The nanobody covered a patch of a PqqD family protein from an unclassified Microbacterium, where hydrophobic helix faces and an adjoining loop lay between an acidic strand edge and a charged helix end. All structures and outcomes here were computed from modelled interfaces, not measured.

Target: MTAGFRVTDRVGVIDEGEVLYAATLPRGPIVVLEGTAALVWREACSGPADTLVERITPLVDAGSIDIAGSVTTFMEDLVARGLLERT

Starting nanobody: QVQLQESGGGLVQAGGSLRLSCAASGGLFSKFPRAWFRQAPGKAREFAAGISAGVGSTDYEDSVKGRFTISRDNAKNTMYLQMNSLKPEDTAVYYCAAAFLLYQGWSTNSVEYDYWGKGTQVTVSS

Backbone model:
């Protein structure tokens, strides 16, 4: 069984394409995710966690930069902030 | 892979202006957070200006606010720094930088950036 990510129940999301807004309701601060941050959020929420980096790689041309490390750290931060949760 | 190349540096008298360009090749430069850093002789590399990937929100180091303007042309994969009212203390090597993935906008911390140009020298004489 493959773990994934989903939006935490109390989090509101407005997705406007190149920009995604998320906030813990009703009064949490608004987080603004832009560019690659928005892309990674969407891919994380729409497929298994263990293929996330594989699915991101063709969508960007990052070269041999440690994309897996950056994605992992970014996802850990979103979970720590209570915006996404692991399933 | 994103590769960055700065141009537009040079020697200018105090009060003058320069426009730096950062041309990017490879990758999706428009989706990456971007910034200009500068390094004066004998000092650490310091944030000068940043611009977010999506809406293009900007911020500036306090000593350049009102004089420097960061901008972008995503269709040309280019970022700019317009520098007006230049002072001798603006003398530095200026670097463009981009990050694959930032939590928000841009960062003032140089370690957050993955891609760097080679730098362009700006020298402001009194």
């Amino acid at each position: 069984m493959t773990a994934g990510f989903r939006v935490t129940d109390r989090v509101g999301v407005i997705d406007e394409g190149e920009v995604l807004y998320a906030a813990t309701l009703p009064r949490g601060p608004i987080v603004v995710l832009e560019g690659t941050a928005a892309l990674v959020w969407r891919e994380a929420c729409s497929g298994p966690a263990d293929t996330l980096v594989e699915r991101i790689t063709p969508l960007v041309d990052a070269g041999s930069i440690d994309i897996a490390g950056s994605v992992t750290t970014f996802m850990e931060d979103l979970v720590a902030r209570g915006l996404l949760e692991r399933t | 892979q994103v590769q960055l190349q700065e141009s537009g540096g040079g020697l200018v008298q105090a009060g003058g202006s320069l426009r730096l360009s950062c041309a990017a090749s490879g990758g999706l430069f428009s989706k990456f957070p971007r910034a200009w850093f500068r390094q004066a002789p004998g000092k650490a590399r310091e944030f000068a200006a940043g611009i977010s990937a999506g809406v293009g929100s900007t911020d500036y180091e306090d000593s350049v606010k009102g004089r420097f303007t960061i901008s972008r042309d995503n269709a040309k994969n280019t970022m700019y720094l317009q520098m007006n009212s230049l002072k001798p203390e603006d003398t530095a090597v200026y670097y463009c930088a981009a990050a694959f993935l930032l939590y928000q906008g841009w960062s003032t911390n140089s370690v957050e950036y993955d891609y760097w140009g080679k730098g362009t020298q700006v020298t402001v004489s009194s």

Residues are numbered sequentially along each chain, not by an antibody scheme. The nanobody's CDR2 lay against target Glu34, while CDR3 reached the helices around Thr36 and Phe74. Changes were always made to the nanobody, each time on the baseline, the best design so far.

## Leu28Ile/Gly54Gln

With Leu28Ile/Gly54Gln, binding would probably be improved, and this variant became the baseline. In CDR1, Leu28 had only grazed target Leu59 and Val60, whereas Ile28 rested against Val60. In CDR2, Gln54 kept glycine's backbone hydrogen bond to target Glu34 and added contacts with Glu18, Val19 and Glu34. Neighbouring Ala53 and Val55 also gained interactions, although this variant could not apportion credit between the changes.

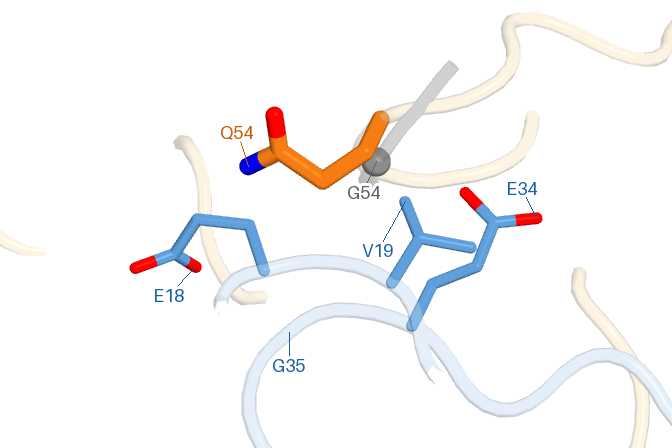
Gly54Gln beside target Glu18, Val19 and Glu34, with the old side chain gray, the new one orange and target residues blue. These views use one predicted model apiece and draw its polar contacts as dashes; the discussion ignores those that don't recur across predictions.

## Tyr103Glu

The Tyr103Glu variant was predicted to bind far less avidly than the baseline and was dropped. Tyr103, in CDR3, had touched target Val31, Leu33 and Leu78 and hydrogen-bonded to Arg81. With glutamate, no reliable binding arrangement emerged. A carboxylate might have paired with Arg81, but probably suited neither the hydrophobic neighbours nor nearby Asp77.

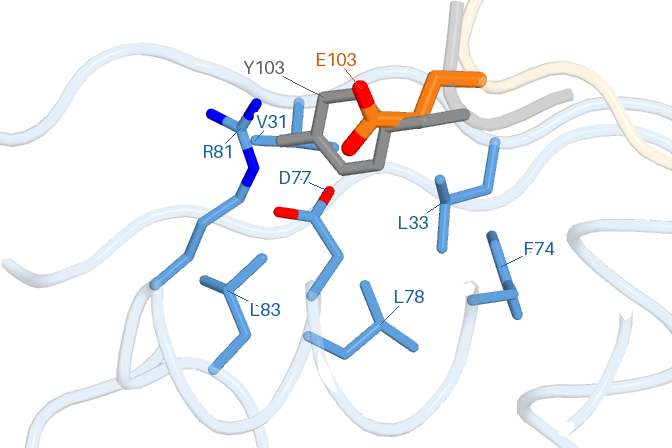
Tyr103Glu laid onto the earlier pose, near target Val31, Asp77 and Arg81.

## Arg34Met/Tyr103Ser

Per the model, binding moved upward after Arg34Met/Tyr103Ser, giving a new baseline. Neither residue at CDR1 position 34 touched the target consistently. Ser103 gave up tyrosine's hydrophobic partners but met target Phe74, hydrogen-bonded to Asp77 and bonded to Arg81 through its own backbone. Ile28 lost its Val60 contact. A small hydroxyl group plausibly suited this charged helix end, though Met34 may have contributed indirectly.

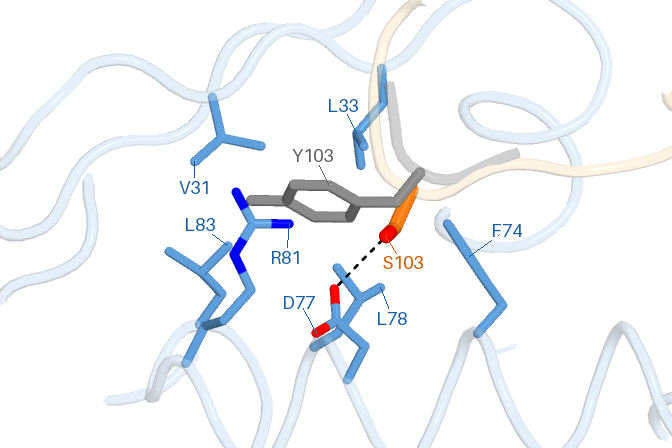
Tyr103Ser near target Phe74, Asp77 and Arg81.

## Gly27Ala

Gly27Ala would probably leave binding about the same, and it was not kept. Gly27, in CDR1, had only brushed target Asp61, and alanine made no lasting contact, so little seemed to be at stake.

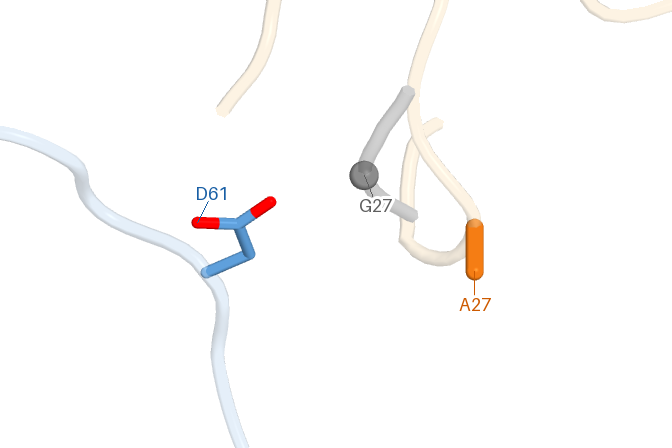
Gly27Ala near target Asp61.

## Leu101Thr

The Leu101Thr variant was expected to bind much less avidly, so leucine stayed. This CDR3 residue had nestled among target Thr36, Ala37, Val40, Ser70, Val71 and Phe74, and the model could not place the threonine variant with confidence. Shorter and more polar, threonine presumably left this largely hydrophobic pocket underfilled.

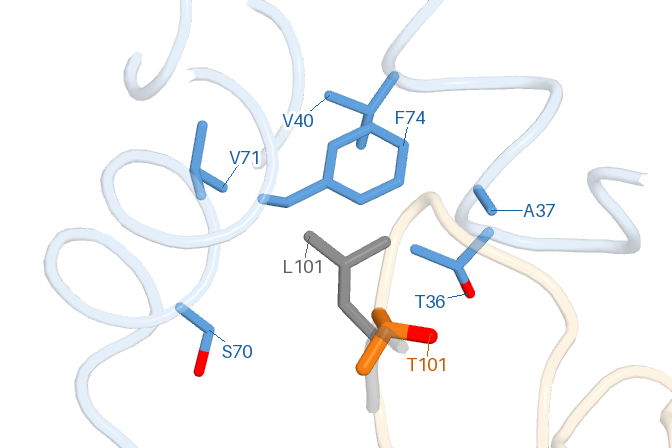
Leu101Thr laid onto the earlier pose, among target Ala37, Val40, Val71 and Phe74.

## Phe32Thr/Phe100Tyr

Predicted binding fell sharply after Phe32Thr/Phe100Tyr, and both changes were discarded. CDR1 position 32 skimmed target Thr36 either way. In CDR3, Tyr100 still touched Thr36, Val60, Ala62 and Ile67, but lost phenylalanine's Ile65 contact and backbone hydrogen bond to Thr36. Nanobody Gln1 and Asp114 also lost interactions. The added hydroxyl may have fitted poorly among nonpolar neighbours, but Thr32 could share the blame.

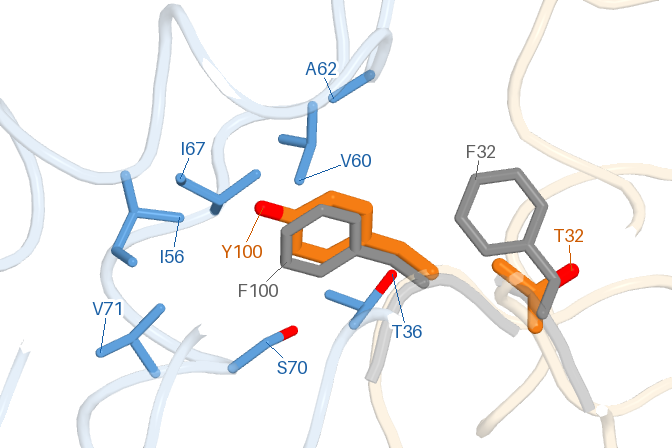
Phe32Thr/Phe100Tyr near target Thr36, Val60, Ala62 and Ile67.

## Phe32Tyr

With Phe32Tyr, binding would probably be improved, and the change was carried forward. Tyrosine kept the glancing contact with target Thr36 and added another with Asp61. A hydroxyl might suit that polar edge, but such faint contacts did not really explain the gain.

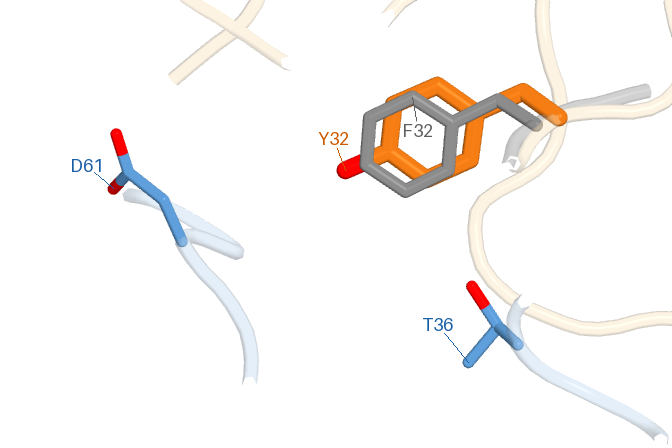
Phe32Tyr near target Thr36 and Asp61.

## Gln54Arg/Phe100Tyr

The Gln54Arg/Phe100Tyr variant was predicted to bind far less avidly and was set aside. It yielded no trustworthy complex, so the contacts of Gln54 around target Glu34 and of Phe100 around Val60 and Ile67 had no counterparts to inspect. Arginine looked complementary to the nearby glutamates, and Tyr100 had now appeared in two poor variants. That cast suspicion on the tyrosine without isolating it.

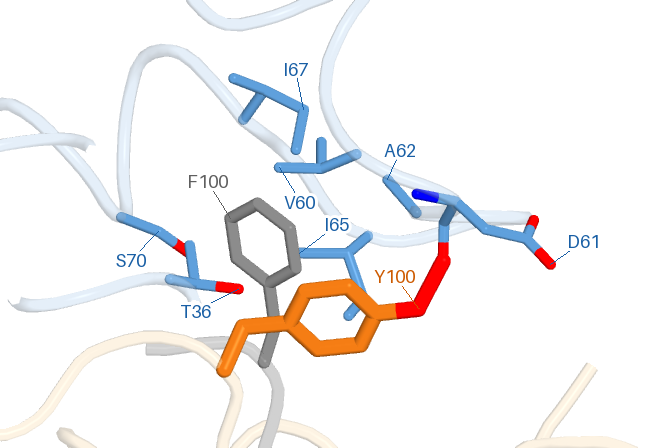
Phe100Tyr near target Thr36, Val60, Ile65 and Ile67.

## Ser103Phe

Per the model, binding moved downward after Ser103Phe, so serine was retained. The ring spread across target Val31, Phe74, Asp77, Leu78 and Arg81, but the hydrogen bonds to Asp77 and Arg81 vanished. Phe100 also slipped away from Ala62 and Ile65. The extra hydrophobic contact apparently did not repay these losses.

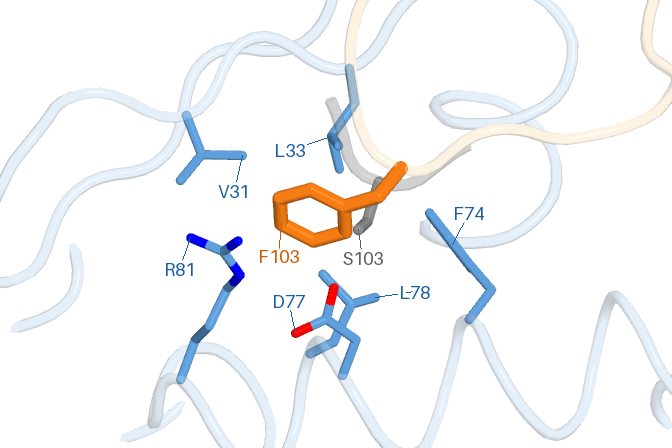
Ser103Phe near target Val31, Phe74, Asp77 and Arg81.

## Tyr32Pro/Ser103Asn

With Tyr32Pro/Ser103Asn, binding would probably be severely compromised, and the pair was dropped. Asn103 reproduced serine's interactions with target Phe74, Asp77 and Arg81. Pro32 had no persistent contact, and neighbouring Lys31 lost its touch on Gly35 and its backbone hydrogen bond with Thr36. Proline's rigid backbone may have distorted CDR1, although asparagine was not tested alone.

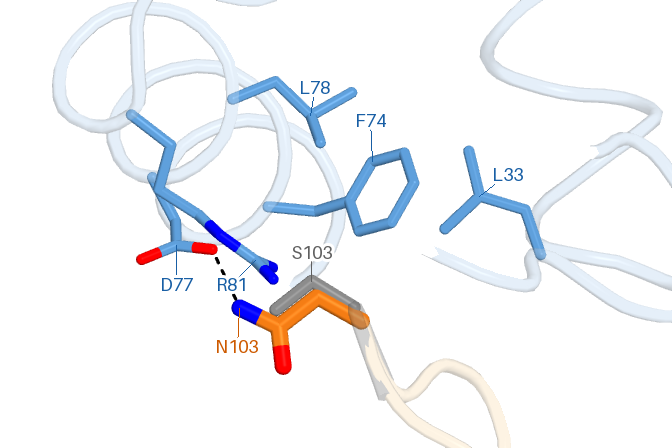
Ser103Asn near target Phe74, Asp77 and Arg81.

## Phe100His

The Phe100His variant was expected to bind far less avidly and was not adopted. Phenylalanine had lain against target Thr36, Val60, Ala62, Ile65, Ile67 and Ser70, whereas histidine left the binding mode uncertain. Together with the tyrosine variants, this suggested that the site favored a wholly nonpolar ring.

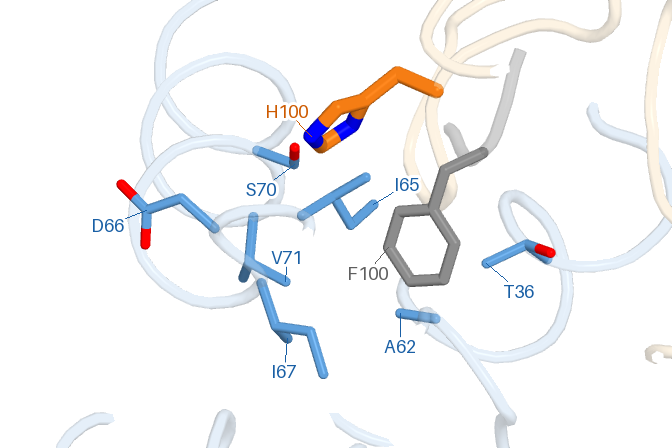
Phe100His laid onto the earlier pose, near target Thr36, Ala62, Ile65 and Ile67.

## Gln54Gly

Modelled binding dropped steeply after Gln54Gly, so glutamine stayed. Restoring glycine removed the contacts with target Glu18 and Val19 and left only a slight touch on Glu34. Ala53 lost its backbone hydrogen bond to Glu34, and Val55 no longer rested against it. This reversal isolated the value of Gln54, which probably both covered target surface and steadied CDR2.

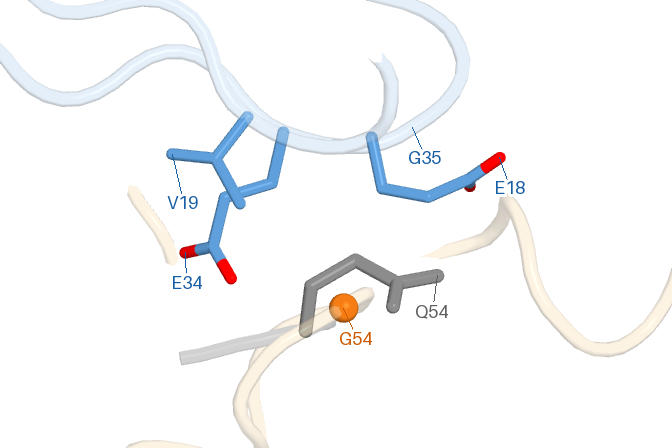
Gln54Gly near target Glu18, Val19 and Glu34.

## Asp114Met

Asp114Met would probably compromise binding greatly, and it was discarded. Both residues at this CDR3 position touched target Ile65. Elsewhere, Gln1 lost Gly63 and Ser64 and Phe100 lost Ala62, while CDR1 gained contacts with Thr36 and Val60. The nanobody may have shifted, but the local contact did not explain the large penalty.

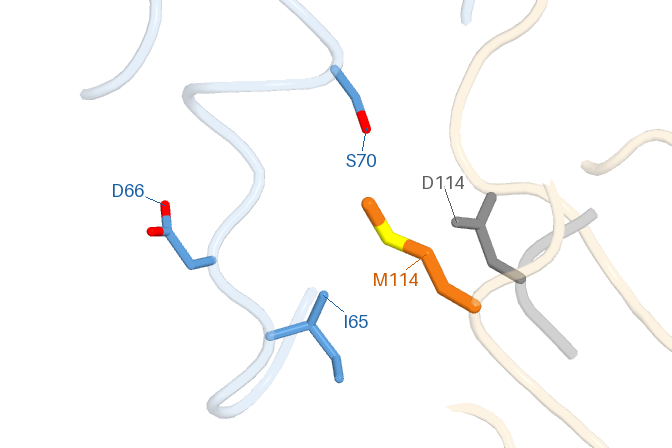
Asp114Met near target Ile65, Asp66 and Ser70.

## Leu102Arg/Tyr115Lys

The Leu102Arg/Tyr115Lys variant was predicted to bind much less avidly and was left behind. Both changes lay in CDR3, where position 102 merely grazed target Ala37 and Phe74 before and after. Tyr115 had leaned on Ile65 and hydrogen-bonded to the Ala62 backbone, and lysine did neither. Hydrogen bonds from Gln1 and Ser52 disappeared too. Losing the tyrosine was the more visible cause, though the added arginine could also have mattered.

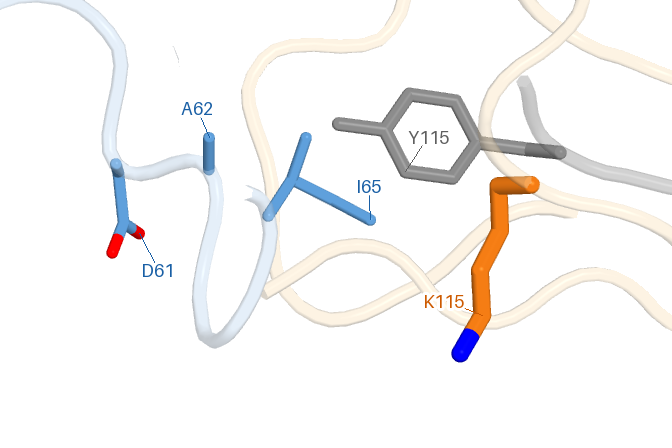
Tyr115Lys near target Asp61, Ala62 and Ile65.

## Lys31Arg

Per the model, binding moved upward after Lys31Arg, which joined the baseline. This CDR1 position stayed against target Gly35 but exchanged a backbone hydrogen bond with Thr36 for a bond to the Leu59 backbone. Arginine's long, hydrogen-donating side chain plausibly reached that carbonyl better than lysine did, outweighing the loss of Gln1's bond to Ser64.

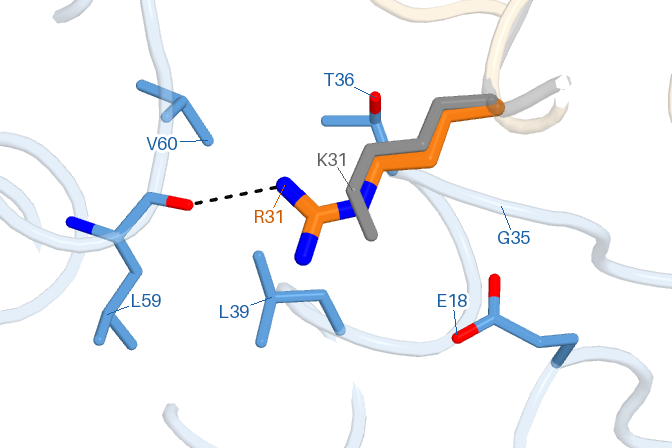
Lys31Arg near target Gly35, Thr36 and Leu59.

## Leu101Met/Tyr115Asn

With Leu101Met/Tyr115Asn, binding would probably be badly compromised, and neither change was kept. Met101 touched the same pocket residues as leucine, though Phe100 lost target Ile67. Asn115 gave up the Ala62 hydrogen bond and scarcely reached Ile65. This again pointed to Tyr115, but flexible methionine might also have fitted less snugly.

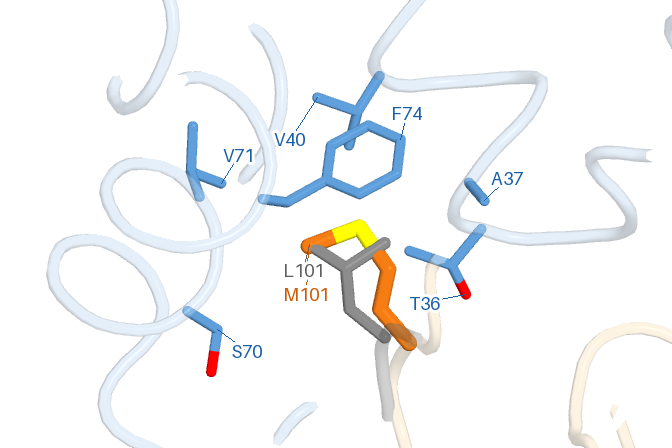
Leu101Met among target Ala37, Val40, Val71 and Phe74.

## Ser52Gln/Leu101Ala

The Ser52Gln/Leu101Ala variant was expected to bind far less avidly and was dropped. No dependable complex was obtained. Ser52, in CDR2, had hydrogen-bonded to target Glu34, and Leu101 had filled the pocket beside Val40 and Phe74. Alanine probably left a cavity, echoing the threonine result, while the longer glutamine may have crowded CDR2.

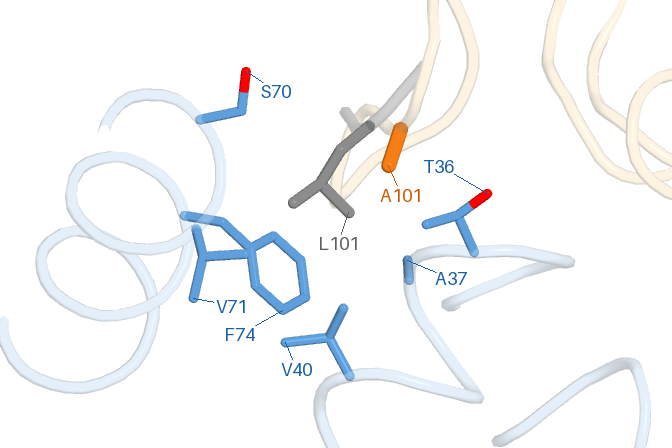
Leu101Ala laid onto the earlier pose, among target Ala37, Val40, Val71 and Phe74.

## What the target favors

The best design carried Leu28Ile/Lys31Arg/Phe32Tyr/Arg34Met/Gly54Gln/Tyr103Ser. It was predicted to bind far better than the starting nanobody, through a confidently modelled interface.

Final nanobody: QVQLQESGGGLVQAGGSLRLSCAASGGIFSRYPMAWFRQAPGKAREFAAGISAQVGSTDYEDSVKGRFTISRDNAKNTMYLQMNSLKPEDTAVYYCAAAFLLSQGWSTNSVEYDYWGKGTQVTVSS

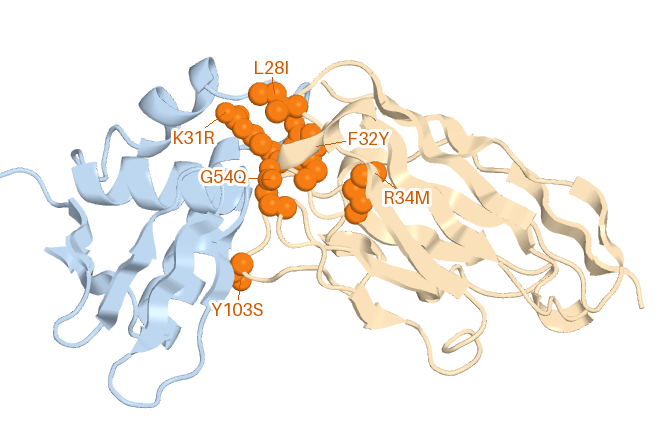
The final complex, with the target pale blue, the nanobody pale orange and the changed side chains as orange spheres.

The predictions favored a hydrophobic centre in CDR3, with a nonpolar ring at nanobody position 100 against target Val60, Ile65 and Ile67, and leucine at 101 among Val40, Val71 and Phe74. Around it they favored well-placed hydrogen bonds: Gln54 and its CDR2 neighbours to target Glu34, Ser103 to Asp77 and Arg81, and Arg31 to the Leu59 backbone. Tyr32 was preferred to phenylalanine, and Asp114 and Tyr115 appeared worth keeping beside target Ile65.

They disfavored a polar ring at 100, a short side chain at 101, glutamate or phenylalanine at 103, glycine at 54 and methionine at 114. Proline at 32 and replacements for Tyr115 also looked risky, although these were only tested alongside other changes.